The target is a bacterial PqqD family protein.

Target sequence: MKLRWPLRRRTQGSYVRSSDVSVARHGDRVVLMDLAGEQFYSLDQVAGRIWDLLAEPATPAALAERIAEEFDAPVETIRGDVAECLAGLERDGLVRAR

Starting antibody Fv, with heavy (HC) and light (LC) chains each numbered sequentially: VH: QVQLQESGPGLVKPSETLSLTCTVSGGSIDSENYLWGWIRQPPGKGLEWIGSIQGDIPYGYNPSLKSRVTISVDTSKNQFSLKMNSMTAADTAVYYCAREGNPGGGHIIPLDQLLFDYWGQGTLVTVSS VL: QSALTQPPSVSGAPGQRVAISCTGSSANIRSGNNVHWYQQLPRTAPKLLIYGNDKRYSGVPDRFSGSQSGTSASLVITGLQPEDEADYFCQSHGNNPFDRVFGTGTKVTVL

Structure prediction before any mutation:
């Protein structure tokens, strides 16, 4: 029996960077260029770190674990920030869920 | 509530260096979510962006002024400053400092959403011999 | 980088509609690009009025509206009031997206 009661639901798949996005550094900040939309995006520290970790596909849970190793904040705050960052990146077409 | 206040000399001689300071209260200039900018307005004329800084790292300078402008930060005093070399009569203007950011906040800021939401009162700098 | 082009002045009687254009190039004003507007009352600093082409900043009356199409943006004031007499500036980015560029400014006169 592979399923357990209560049934474990899949909450999130992996996220990947969009292929039409290039990255630069401007000081300590990550700046993204969306070549399709001709738009530039400035990322804060948390979003910049999430972008760096997405050099490989990652789930929101995996991102939150990695962020928790680097930032001194409650785990629920970190999960919330990861979700907000991914939603923003996805809204702007900078990442995709797969 | 964030407030900004310019300070510095009101009179500068031609060829000399202008030095202005902006004191920020009600918020930290070391915030990742905001930039801090200088804008000027010659009497009876329009607004001209001079440059912006985020933390202690310059974000950009107006290309027409870049060769003679430096913006810097003193985080211990919660201040940022403008130096402009080789002043001429054409540089006579009201100088404003301002906070630059996205009024909705957020972790990802499209650069075309950056705007100036809090301004200092402005200080008149006259360049006269 | 040149300033964005605005008419030097527009005028209207109380209750009338005035419109202010802001024209750039495709490098700094285009479809989907954000333009911001500032109001400068006499002898005061500018204050944010409209952002993201069409969103009113907090406390701004709904008689102010903005739009963007092509290489141009527009600020419209309906129901013009005496207190709307001010200078109005648009703002976008420059050809380099890290640069900030203001419009030339428009004086609104209430007759």
């Amino acid at each position: 029996m592979k399923l357990r009661w209560p049934l474990r639901r899949r909450t999130q798949g992996s996220y990947v960077r969009s292929s039409d996005v290039s990255v630069a550094r401007h000081g300590d900040r990550v700046v993204l260029m969306d070549l399709a939309g001709e738009q530039f995006y400035s990322l804060d520290q948390v979003a910049g770190r999430i972008w760096d970790l997405l050099a490989e596909p990652a789930t929101p849970a995996a991102l939150a674990e990695r962020i928790a190793e680097e930032f001194d904040a409650p785990v629920e705050t970190i999960r919330g920030d990861v979700a907000e960052c991914l939603a923003g990146l996805e809204r702007d077409g900078l990442v995709r869920a797969r | 509530q964030v407030q900004l206040q310019e300070s510095g000399p009101g009179l500068v001689k031609p060829s000399e260096t202008l030095s202005l300071t902006c004191t920020v209260s009600g918020g930290s200039i070391d915030s990742e979510n905001y930039l801090w900018g200088w804008i000027r307005q010659p009497p009876g004329k329009g607004l001209e962006w001079i440059g912006s800084i985020q933390g202690d790292i310059p974000y950009g300078y107006n290309p027409s002024l870049k060769s003679r402008v430096t913006i810097s930060v003193d985080t211990s005093k919660n201040q940022f400053s403008l130096k402009m070399n080789s002043m001429t009569a054409a540089d006579t203007a009201v100088y404003y400092c301002a906070r630059e950011g996205n009024p909705g906040g957020g972790h990802i800021i499209p650069l075309d959403q950056l705007l100036f939401d809090y301004w200092g009162q402005g200080t008149l700098v006259t360049v006269s011999s | 980088q040149s300033a964005l082009t605005q008419p030097p002045s527009v005028s209207g009687a109380p209750g009338q509609r005035v419109a202010i254009s802001c024209t750039g190039s495709s490098a700094n004003i285009r479809s989907g690009n954000n333009v911001h507007w500032y109001q400068q009352l006499p002898r005061t600093a500018p204050k944010l009025l409209i952002y993201g082409n069409d969103k009113r900043y907090s406390g701004v009356p709904d008689r102010f509206s903005g739009s963007q199409s092509g290489t141009s943006a527009s600020l419209v004031i309906t129901g013009l009031q005496p207190e709307d007499e001010a200078d109005y500036f648009c703002q976008s980015h420059g050809n380099n997206p890290f640069d900030r560029v203001f419009g030339t400014g428009t004086k609104v006169t209430v007759l």

Every structure and outcome here comes from computed predictions, not from measurements of binding.

## HC 107 and 110

Is the target predicted to be bound less tightly after HC H107V and P110L? Yes, far less tightly. In the starting design, these CDR-H3 residues hold different patches: H107 hydrogen-bonds to target D44 and E84, while P110 rests against target Y41. Valine cannot make those side-chain bonds, but the variant yields no reliable complex and neither mutation can be singled out. The start remains the baseline.

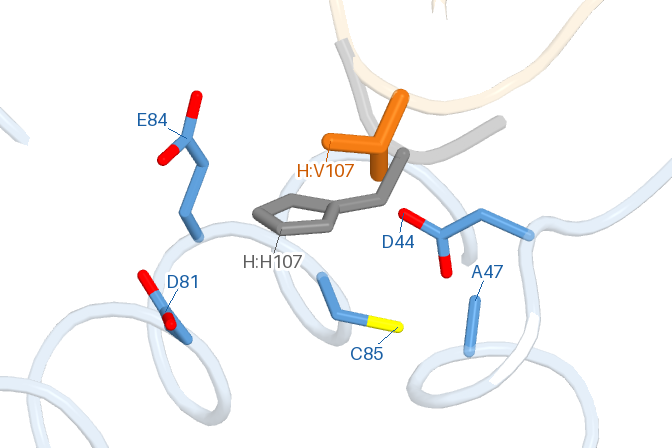
HC H107V near target D44, E84 and C85, with the old side chain gray, the new one orange and target residues blue. The close-ups each come from a single predicted structure, whose polar contacts are dashed; the text counts only contacts that most of the models share.

## HC 59 and 112

Do HC Y59M and D112N improve predicted recognition? No, it is about the same. In CDR-H2, methionine still touches target H26 but loses tyrosine's contact with R29 and the backbone bond to H26. In CDR-H3, asparagine trades a hydrogen bond to target Q39 for bonds to the E38 and F40 backbone. Gains and losses may cancel, and neither mutation is kept.

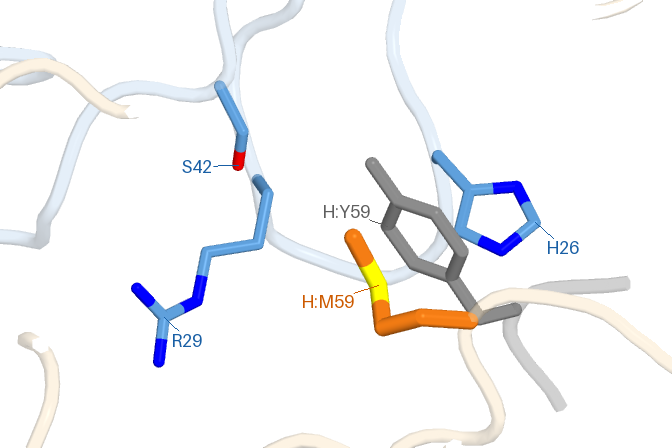
HC Y59M beside target H26, R29 and S42.

## HC 57 and 108

What do HC I57A and I108T do to the modelled bound state? They destabilise it greatly. Alanine loses touch with target G27. I108 fills a largely hydrophobic pocket formed by target Y41, L43, A47, C85, G88 and L89; threonine keeps only L43 and adds a hydrogen bond to D92. That bond is probably poor payment for the lost packing, though either mutation could contribute.

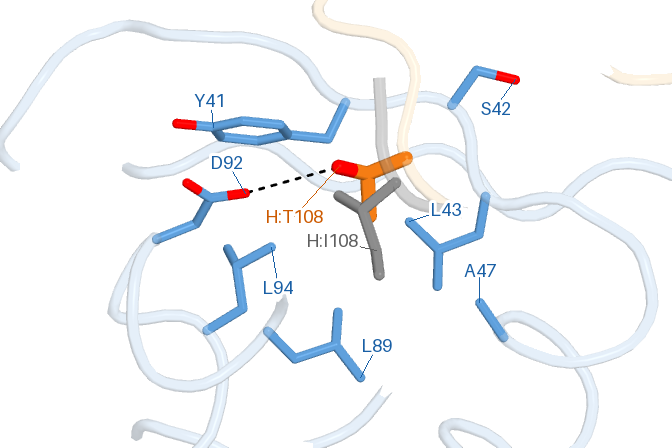
HC I108T among target Y41, L43, A47, L89 and D92.

## HC 58 and LC 98

Should we expect looser binding after HC P58L and LC F98Y? Yes, it is predicted to weaken. HC 58 only grazes target H26 with either side chain. In CDR-L3, phenylalanine leans on target V31, whereas tyrosine meets H26 instead. The added hydroxyl may suit the nonpolar valine less well, or losing proline may loosen CDR-H2.

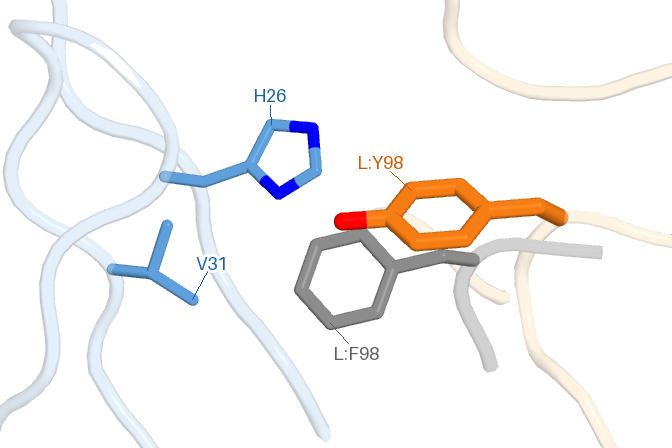
LC F98Y with target H26 and V31.

## HC 107

Does HC H107I confer better predicted recognition? No, it is much worse, and the model cannot place the antibody with confidence. Histidine lies against target D44 and C85, pairs its backbone with D44, and hydrogen-bonds to the acidic D44 and E84. Isoleucine offers those acids no polar partner, which likely explains why this mutation alone is so costly.

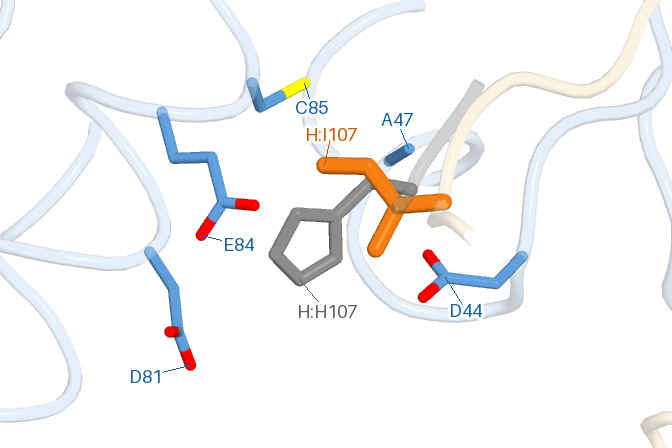
HC H107I near target D44, D81, E84 and C85.

## HC 111

How does HC L111I affect the predicted bound state? It stabilises it. Both residues pair their backbone with target F40 and nestle against it, but isoleucine also reaches Y41. Side chains that branch near the backbone favor an extended conformation, which may suit lying along this target strand. The variant becomes the baseline.

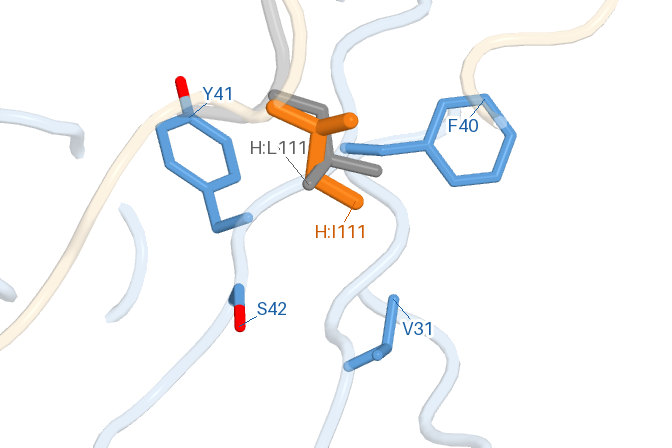
HC L111I alongside target F40, Y41 and S42.

## HC 110 and 111

Is the modelled grip on the target weaker after HC P110H and I111Y? Yes, it is weaker. Histidine keeps proline's contact with target Y41 and adds a hydrogen bond to D92, while tyrosine keeps the F40 and Y41 contacts and adds S42. However, HC P58 and Y59 lose their backbone bonds to target H26. The larger rings may shift the antibody, gaining contacts locally at CDR-H2's expense.

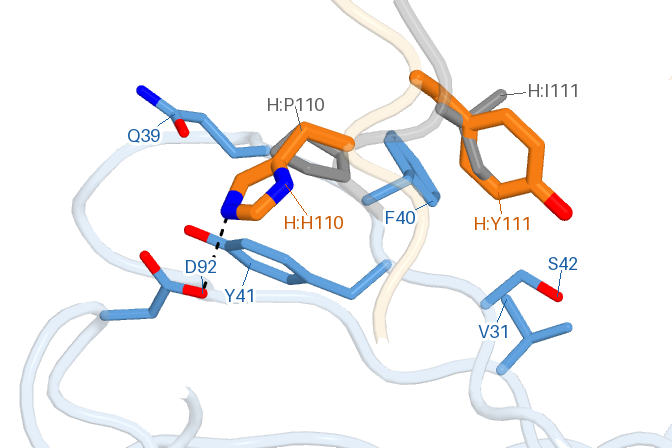
HC P110H and I111Y with target F40, Y41, S42 and D92.

## HC 57 and LC 99

Do HC I57T and LC D99I improve recognition in the model? Yes, recognition improves. Threonine touches target G27 just as isoleucine does, and LC 99 in CDR-L3 has no lasting target contact before or after. The contacts don't explain the gain or show which mutation provides it. Both join HC L111I in the new baseline.

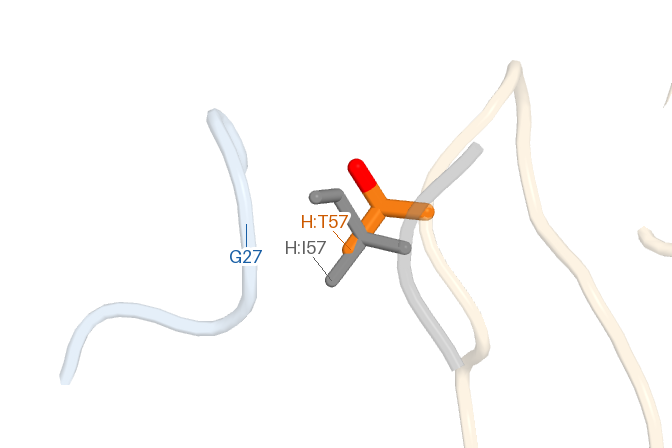
HC I57T next to target G27.

## HC 105 and 109

What is the predicted impact of HC G105P and I109V on the bound state? It is strongly destabilised. Neither residue at 105 makes a steady target contact, and valine preserves the backbone pairing of 109 with target S42. With these contacts unchanged, one possibility is that proline forbids a CDR-H3 shape that flexible glycine allows.

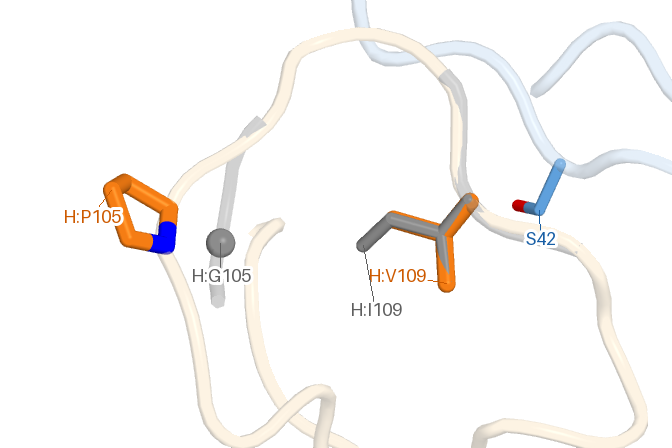
HC G105P and I109V, shown with target S42.

## HC 108 and 112

Is binding predicted to be less tight after HC I108V and D112N? Yes, less tight. Valine retains target Y41, L43 and L89 but no longer reaches A47, C85 or G88. Asparagine again bonds to the target's E38 and F40 backbone, where aspartate only brushes Q39. Since D112N appeared earlier in a neutral pair, the underfilled pocket is the likelier cause.

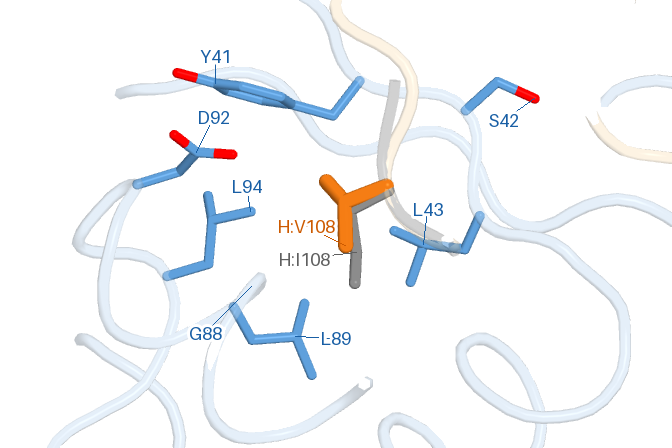
HC I108V among target Y41, L43, G88 and L89.

## HC 59 and 107

Do HC Y59R and H107N give better predicted recognition? No, it worsens sharply, leaving no dependable complex to inspect. In the baseline, Y59 holds target H26, and H107 sits among target D44, D81, E84 and C85. Asparagine is polar but lacks histidine's ring and potential positive charge, so polarity alone may not suffice. Arginine, placed near target R29, could share the blame.

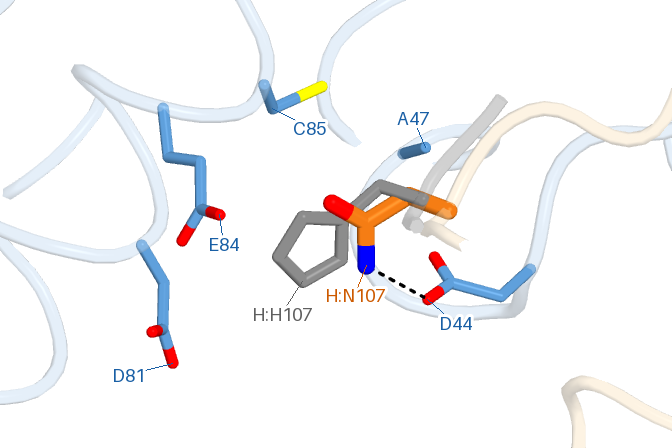
HC H107N near target D44, D81, E84 and C85.

## HC 110

How does the modelled bound state respond to HC P110V? It is heavily destabilised. Proline touches target Q39 and Y41, and valine keeps only Y41. Elsewhere, new hydrogen bonds form, but HC I108 loses target A47 and HC Y59 loses its bond to H26. Proline's rigid ring probably helps position the loop, which would fit the poorer results of the leucine and histidine variants too.

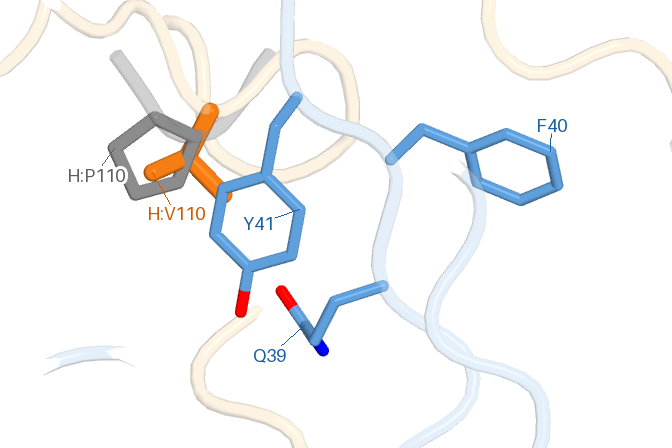
HC P110V beside target Q39, F40 and Y41.

## HC 109

Will HC I109V alone loosen predicted binding? No, the target is held about equally tightly, and the baseline stays. The bond to target S42 runs through the backbone, so trimming a methyl group leaves it intact. This points to HC G105P, alone or in combination, as the source of the earlier pair's large loss.

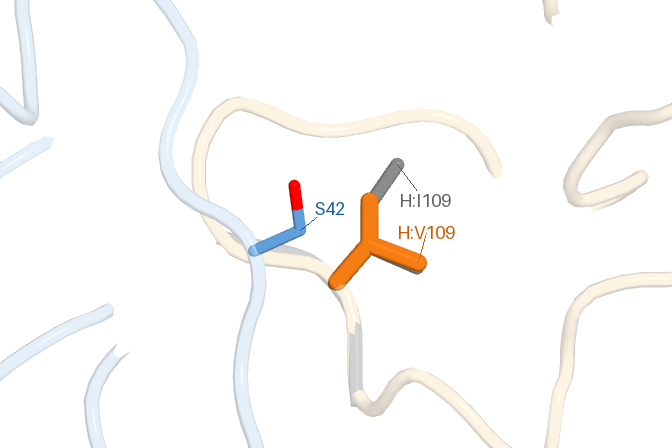
HC I109V opposite target S42.

## Another side chain at HC 109

Does HC I109L improve predicted recognition? No, it becomes far worse. Leucine keeps the backbone bond and even adds contact with target S42, but HC I108 loses target A47 and HC E32 loses a backbone bond to target R29. Isoleucine and valine both branch at the beta carbon; leucine branches farther out and may support the strand pairing less well.

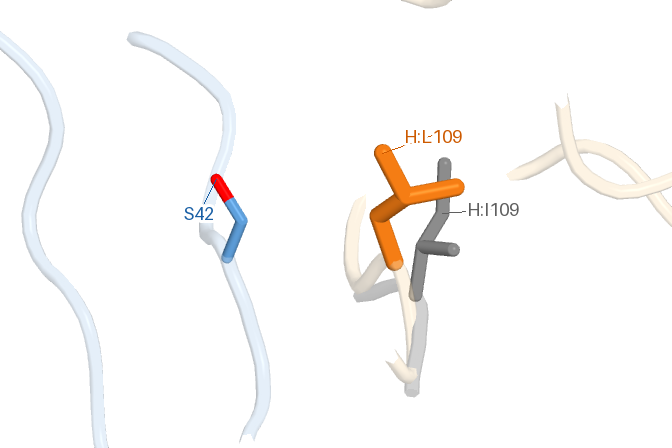
HC I109L opposite target S42.

## HC 57

What does HC T57V do to the predicted bound state? It leaves it essentially unaltered, so threonine stays. Valine has a similar shape and makes the same contact with target G27, suggesting that threonine's hydroxyl matters little here.

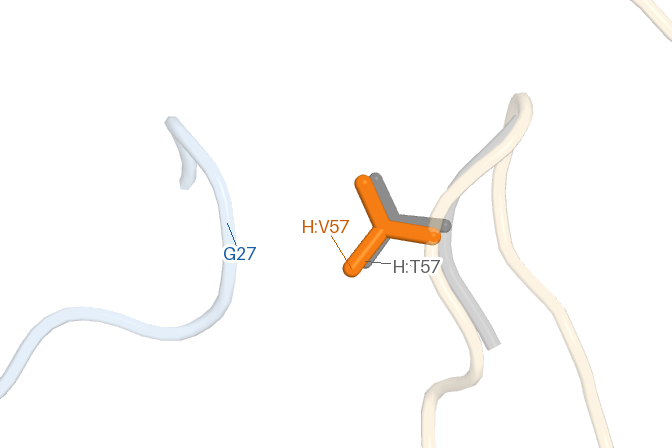
HC T57V next to target G27.

## HC 108 and 111

Is the target expected to be bound less tightly after HC I108E and I111L? Yes, much less tightly. Glutamate keeps only Y41 and G88 of the target's pocket and brings a negative charge close to D92. Leucine undoes the earlier gain at 111 and loses target Y41. Both probably hurt, with a charge in a greasy pocket the likelier main cost.

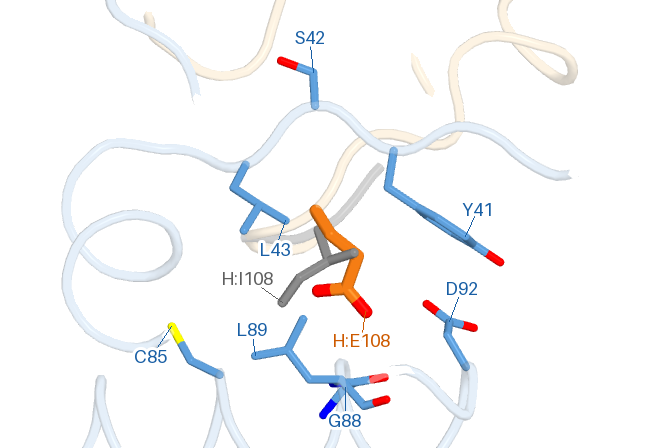
HC I108E among target Y41, L43, L89 and D92.

## What this target wants

The best design carries HC I57T, HC L111I and LC D99I, and is predicted to bind better than the start, with a confidently modelled interface.

Final sequence: VH: QVQLQESGPGLVKPSETLSLTCTVSGGSIDSENYLWGWIRQPPGKGLEWIGSIQGDTPYGYNPSLKSRVTISVDTSKNQFSLKMNSMTAADTAVYYCAREGNPGGGHIIPIDQLLFDYWGQGTLVTVSS VL: QSALTQPPSVSGAPGQRVAISCTGSSANIRSGNNVHWYQQLPRTAPKLLIYGNDKRYSGVPDRFSGSQSGTSASLVITGLQPEDEADYFCQSHGNNPFIRVFGTGTKVTVL

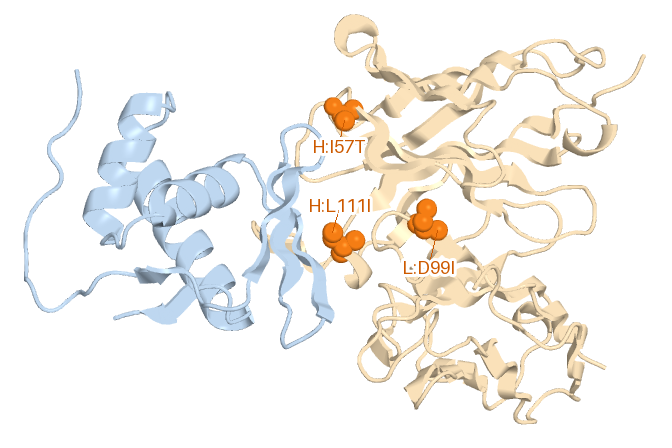
The final complex, with the target pale blue, the antibody pale orange and side chains that differ from the start as orange spheres.

The predictions favor a CDR-H3 that runs along the target from F40 to D44, pairing backbones through HC 107, 109 and 111. They favor histidine at 107 for the acidic D44 and E84, and isoleucine at 108 to fill the pocket between the target's strand and helices. Position 109 takes isoleucine or valine, 110 prefers proline, and 111 does better with isoleucine than leucine. Around this core, threonine or valine suits HC 57 against target G27, and LC P97 and F98 cover target F40 and V31.

The predictions discourage replacing HC H107 or P110, putting leucine at HC 109 and, less certainly, putting proline at HC 105 or a smaller, polar or acidic residue at HC 108. Extra contacts appear to be worth little when they disturb the fit of this loop.